Substitutions in a minibinder against a PqqD family protein

The target is a PqqD family protein from Entotheonella.

Target sequence: MKNETFILQPESRLCRSDRILTQQADDTMILLSIHSGQYYELNEVGHCVWELCDGTKRVDEMIAMVCATYEAPAEVIRADVMTLLQDLIEEKLLFLAEVP

Starting binder: SSLEPFAENDTRRNSIKPIRPDELSKEELIRLIYILEQFIKNADDPEDLERARKFLAEVKANLQ

Modelled complex:
Amino acid sequence: MKNETFILQPESRLCRSDRILTQQADDTMILLSIHSGQYYELNEVGHCVWELCDGTKRVDEMIAMVCATYEAPAEVIRADVMTLLQDLIEEKLLFLAEVP
Amino acid sequence: SSLEPFAENDTRRNSIKPIRPDELSKEELIRLIYILEQFIKNADDPEDLERARKFLAEVKANLQ
Repeated sequence: MKNETFILQPESRLCRSDRILTQQADDTMILLSIHSGQYYELNEVGHCVWELCDGTKRVDEMIAMVCATYEAPAEVIRADVMTLLQDLIEEKLLFLAEVP
Repeated sequence: SSLEPFAENDTRRNSIKPIRPDELSKEELIRLIYILEQFIKNADDPEDLERARKFLAEVKANLQ
């Protein structure tokens, strides 16, 4: 059973950490976390989602944009995007946007 | 632009994975050195600078 301690809501907005350096590699993106000293690789879908996380888009909007970009059933895309976003938050690469 | 196919294996795997610096190409390491050097030049936080300098040393070590 997955604990719901940080379950994203459809209306949540996410920001990329400003302590992450990025480098485009051929069909992937390399992320470098200054805080953790970790190197990460994003595949094409991960890169697409990463670029959407600019603090201005709700999770449900991001899912819709991925659905418009890729041919797959919407429920599959939703599940995969939600999993990816939760992974990115767990790694401290994304944060919930603060409401002023 | 046309719709892009969703990679069937990518839909069931994490789209992010940790990697080691020895998995990076020489070109990627050189570009990371540049990016880290720019970060160090512009950073004000002493903790960020310390971590970034250690990171730079590690990347440079893998270039050799």

Every structure and binding outcome here is predicted; nothing is measured.

Variant 1. Given p.Phe6Glu and p.Leu24Ser, the model expects greatly diminished binding relative to the starting design, our first reference. Binder Leu24 rests against target Tyr39, while Phe6 has no consistent partner. Losing hydrophobic bulk may matter, but the variant cannot be placed reliably, so its contacts are unknown.

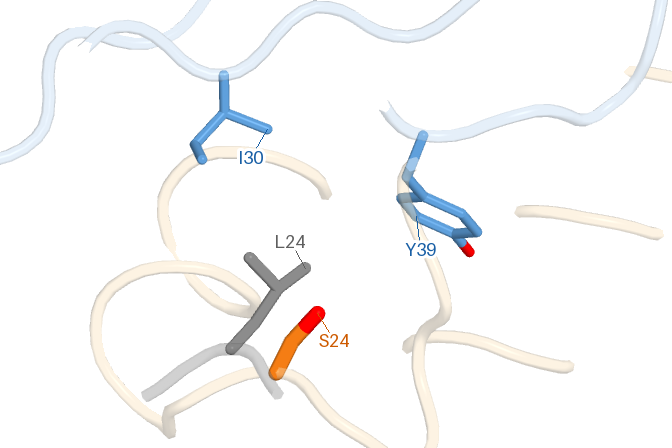
p.Leu24Ser overlaid on the earlier pose beside target Ile30 and Tyr39, with the old side chain gray, the new one orange and target residues blue. Only one of the repeated predictions is pictured each time, with dashes for its possible hydrogen bonds; the description keeps to bonds found in a majority of the models.

Variant 2. Together, p.Asn14Tyr and p.Ile16Tyr are predicted to destabilize the complex severely. Position 14 makes no lasting contact either way. Binder Ile16, on a strand, touches target Tyr40, Leu42, Leu84 and Leu88. Tyrosine reaches Asp87 and Glu91 but loses Leu42 and Leu84, perhaps because its hydroxyl suits this hydrophobic pocket poorly.

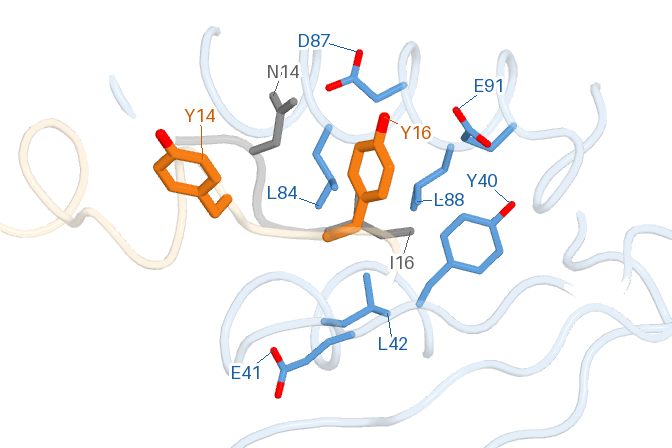
p.Ile16Tyr and p.Asn14Tyr, with target Tyr40, Leu42, Leu84 and Leu88.

Variant 3. According to the prediction, the p.Asp10Leu, p.Phe39Leu variant binds far worse than the reference. Binder Asp10 has no regular contact, whereas Phe39, in the first helix, covers target Leu21 and Ile34. Leucine may be too small there, though no dependable pose emerges to show it.

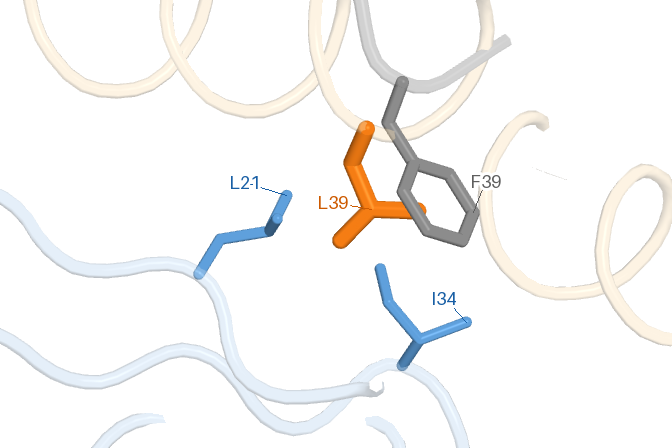
p.Phe39Leu overlaid on the earlier pose, with target Leu21 and Ile34.

Variant 4. With p.Ile16Phe and p.Lys17Arg, expected binding improves. Phe16 keeps all of isoleucine's partners and adds target Asp87, Glu91 and Leu93, suggesting a better-filled pocket. Arg17 preserves lysine's salt bridge and backbone hydrogen bond to target Glu41. The contacts point to Phe16, but neither substitution is tested alone. This becomes the reference.

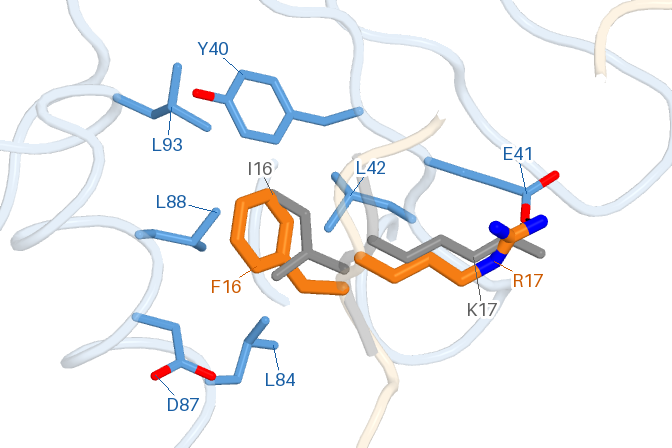
p.Ile16Phe and p.Lys17Arg, with target Tyr40, Glu41, Leu42, Leu88 and Leu93.

Variant 5. The computed outcome of p.Phe6Tyr and p.Phe16Arg is a much less stable complex. Binder Phe6 now lies against target Val45, Tyr70 and Ile77; tyrosine keeps these and hydrogen-bonds to Asp80. Arg16 only grazes target Tyr40 and Glu91, and the flanking backbone bonds to Asn43 and Glu41 disappear. A charge in the leucine-lined pocket is the likelier cause.

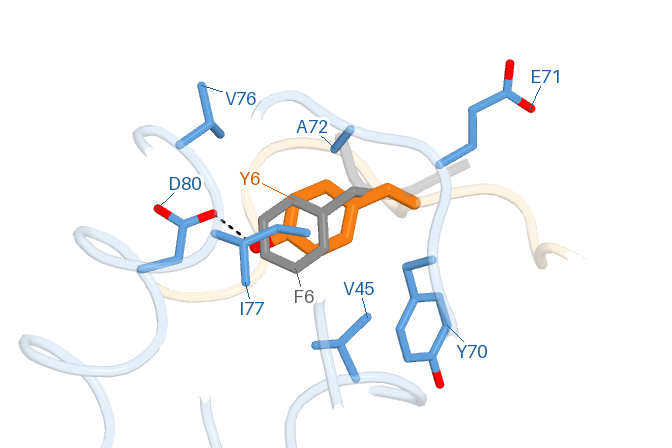
p.Phe6Tyr, with target Val45, Tyr70, Ile77 and Asp80.

Variant 6. The p.Ser15Ile, p.Arg51Met variant is predicted to bind better than the reference. Ile15 retains serine's backbone bond to target Asn43 and contact with Leu84, and adds packing against Asn43 and Asp80. In the second helix, Met51 gives up arginine's hydrogen bonds to target His35, keeps Ile34 and gains Gly37. Extra nonpolar packing at either site could explain the gain. Both substitutions enter the reference.

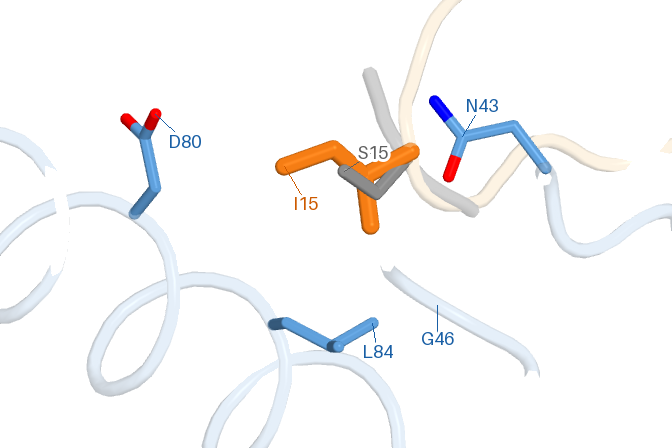
p.Ser15Ile, with target Asn43, Gly46, Asp80 and Leu84.

Variant 7. Given p.Asp10His and p.Asp48His, the model expects much weaker binding. His10 finds target Val76 and Asp80, but His48 trades aspartate's salt bridge to target Arg19 and contact with Ile34 for Leu21. The binder shifts, and although its Glu47 now pairs with Arg19, the original bridge may have helped hold it in place.

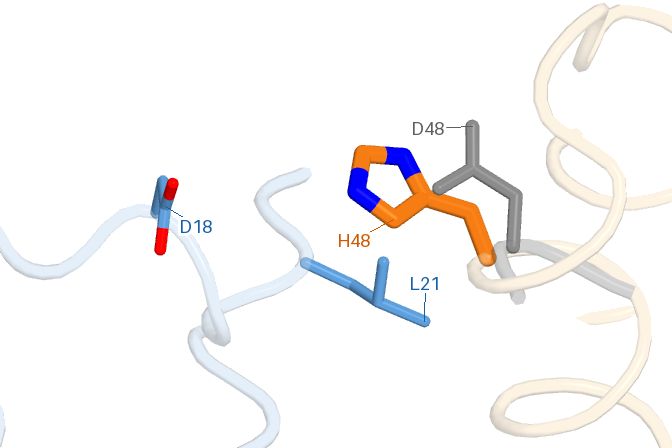
p.Asp48His, with the old binder overlaid on the new pose, beside target Asp18 and Leu21.

Variant 8. Introducing p.Leu3Lys and p.Leu49Val leaves predicted stability essentially unchanged, and the reference stays. Lys3 drops leucine's contact with target Glu44, and position 49 has no stable partner before or after. Both appear peripheral.

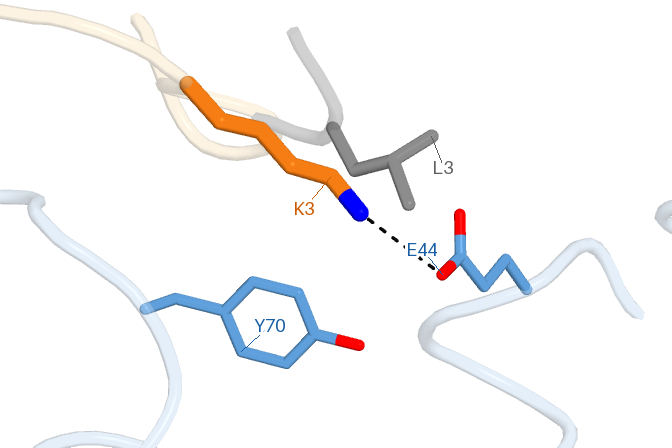
p.Leu3Lys, with the old binder overlaid on the new pose, beside target Glu44 and Tyr70.

Variant 9. By prediction, the p.Phe16Leu, p.Arg17Phe variant binds worse than the reference. Leu16 no longer reaches target Leu84, Glu91 or Leu93. Phe17 keeps the backbone bond to target Glu41 but loses the salt bridge and packing. An underfilled pocket, the missing charge or both could be responsible.

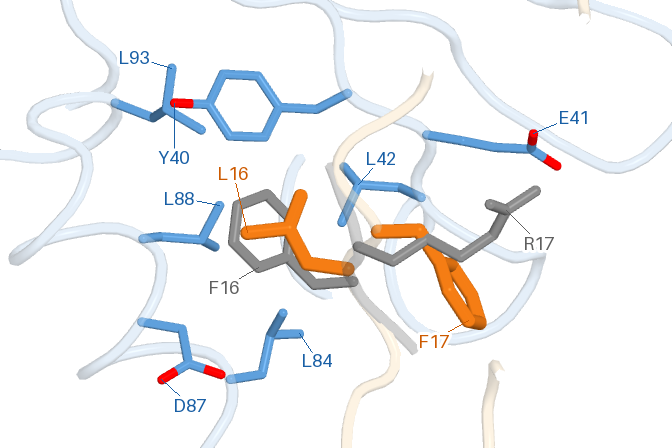
p.Phe16Leu and p.Arg17Phe, with target Tyr40, Glu41, Leu84 and Leu93.

Variant 10. With p.Ile19Val and p.Phe55Met, expected binding is about the same, so neither is kept. Val19 loses target Glu41 but retains Tyr40 and the backbone bond to Tyr39. Met55, in the second helix, loses target Ser33 and Gln38, still covers Leu32, Ile34, Gly37 and Tyr39, and adds a backbone hydrogen bond to Tyr39. Staying hydrophobic seems sufficient.

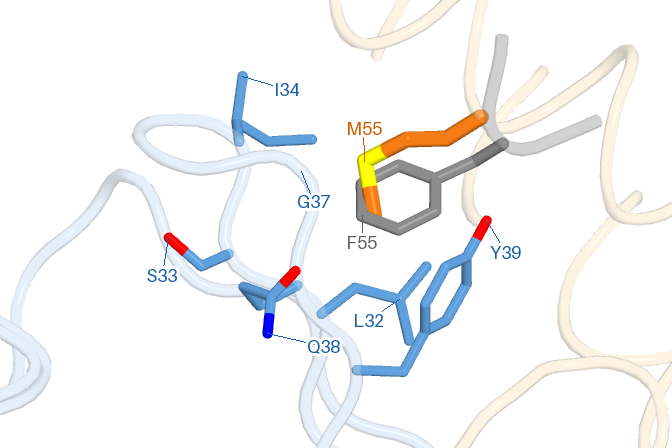
p.Phe55Met, with target Leu32, Ile34, Gly37 and Tyr39.

Variant 11. Combining p.Phe16Trp and p.Met51Phe destabilizes the modelled complex. Trp16 hydrogen-bonds to target Asp87 but loses Leu42 and Leu93, so its larger ring may seat less well. Phe51 keeps target Ile34 and exchanges Gly37 for His35. Their effects cannot be separated.

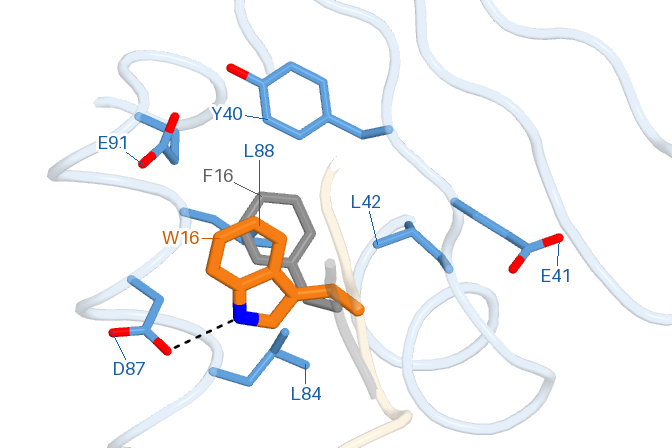
p.Phe16Trp, with target Tyr40, Leu42, Asp87 and Leu88.

Variant 12. The prediction has the p.Phe16Asp, p.Leu32Ile variant binding far worse than the reference. Asp16 keeps none of phenylalanine's contacts, plausibly because a short acid suits neither the target's leucines nor its Asp87 and Glu91. Binder Ile32 still touches target Leu32 and swaps Gln23 for Tyr39. The pose moves, breaking binder Ile15's backbone bond to target Asn43.

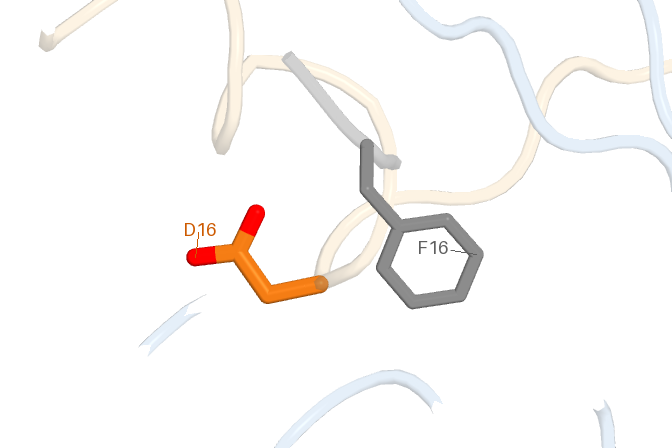
p.Phe16Asp, with the old binder overlaid on the new pose and no target residue near enough to draw.

Variant 13. Given p.Arg31His and p.Met51Gln, the model expects roughly unaltered binding, and the reference stands. His31 meets target Gln23 as arginine does, and Gln51 matches methionine's contacts with target Ile34 and Gly37. Position 51 apparently need not be strictly nonpolar.

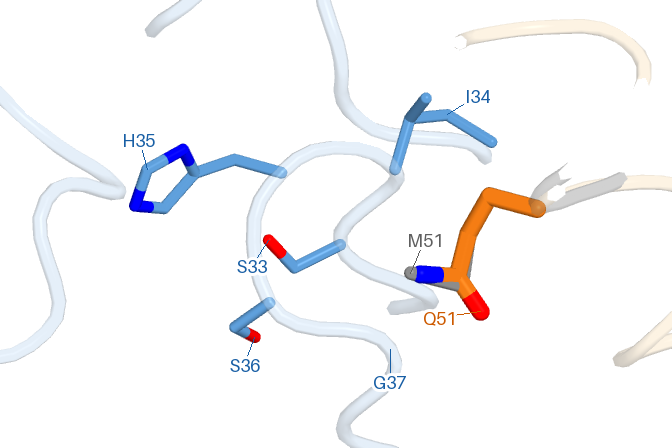
p.Met51Gln, with target Ile34, His35 and Gly37.

Variant 14. The computed outcome of p.Pro18Lys and p.Phe55Met is little change in stability, so neither carries forward. Lys18 keeps proline's contact with target Tyr40, adds Gln38 and forms a salt bridge with Glu91. Met55 loses Gln38 and again makes the backbone bond to Tyr39. The new bridge brings no evident gain, perhaps because it is exposed to water.

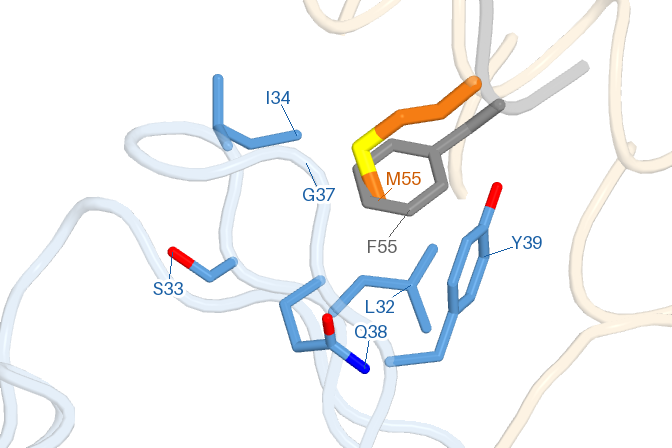
p.Phe55Met, with target Leu32, Ile34, Gln38 and Tyr39.

Variant 15. According to the prediction, the p.Leu24Gln, p.Leu36Met variant binds much worse than the reference. Gln24 loses leucine's contact with target Ile30. Met36, in the first helix, leaves target Leu21 and only brushes Leu32, and the binder shifts. As in variant 1, a polar residue at position 24 accompanies a large drop, but either substitution could be responsible.

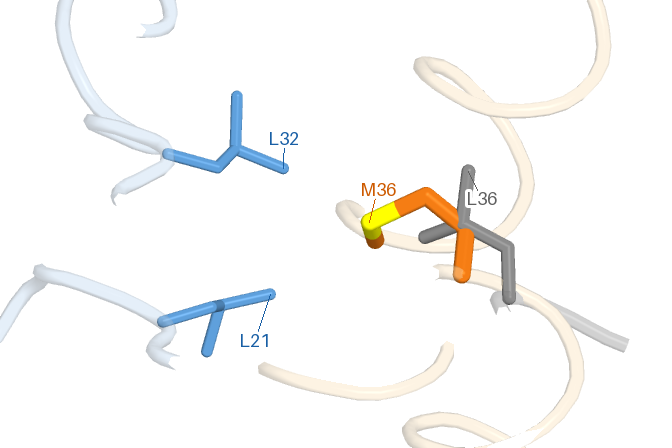
p.Leu36Met, with the old binder overlaid on the new pose, beside target Leu21 and Leu32.

Variant 16. With p.Pro5Glu and p.Phe55Met, expected binding hardly changes, and neither is retained. Glu5 gives up proline's contacts with target Tyr70 and Ala72 and just skims Glu71, while Met55 behaves as in variant 10. The proline contacts seem dispensable.

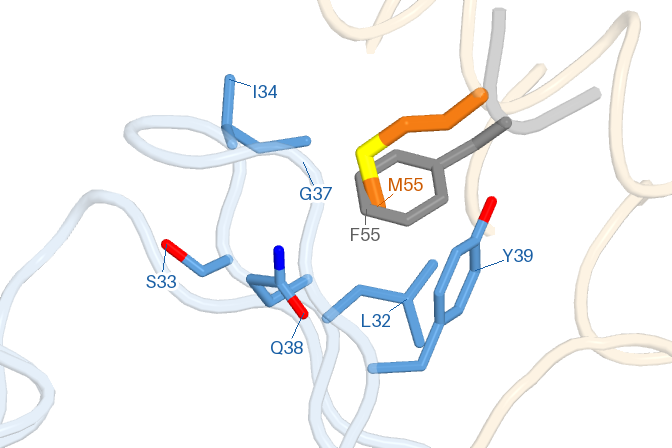
p.Phe55Met, with target Leu32, Ile34, Gly37 and Tyr39.

The best design is variant 6, carrying p.Ser15Ile, p.Ile16Phe, p.Lys17Arg and p.Arg51Met. It is predicted to bind far better than the start, with a confidently modelled interface.

Final binder: SSLEPFAENDTRRNIFRPIRPDELSKEELIRLIYILEQFIKNADDPEDLEMARKFLAEVKANLQ

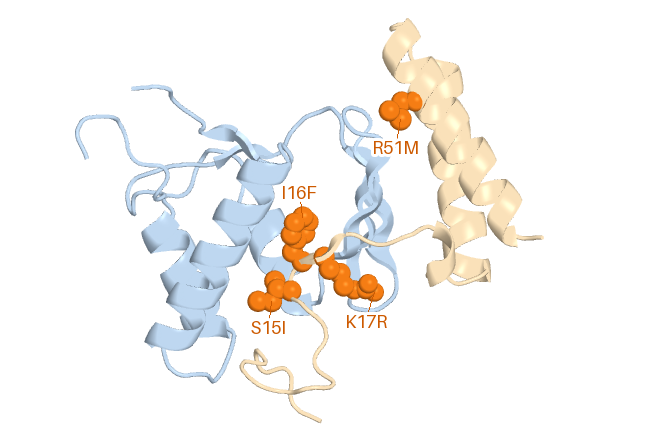
The final complex, with the target pale blue, the binder pale orange and side chains that differ from the start as orange spheres.

The predictions favor a binder whose residues 15 to 19 run along the target's strand edge, making backbone hydrogen bonds to Asn43, Glu41 and Tyr39. Phenylalanine is preferred at binder position 16, in the pocket of target Tyr40, Leu42, Leu84, Leu88 and Leu93, flanked by isoleucine at 15 and a positive residue at 17 facing target Glu41.

They also favor keeping binder Leu24, Leu36 and Phe39 against the hydrophobic face of target Leu21, Ile30, Leu32 and Ile34, and binder Asp48 opposite target Arg19. Position 55 accepts phenylalanine or methionine, and 51 methionine or glutamine. Because substitutions come in pairs, these preferences are inferences. The changes to avoid most are a charge or tyrosine at binder position 16 and a polar residue at 24; leucine and tryptophan at 16 look less costly but still unfavorable.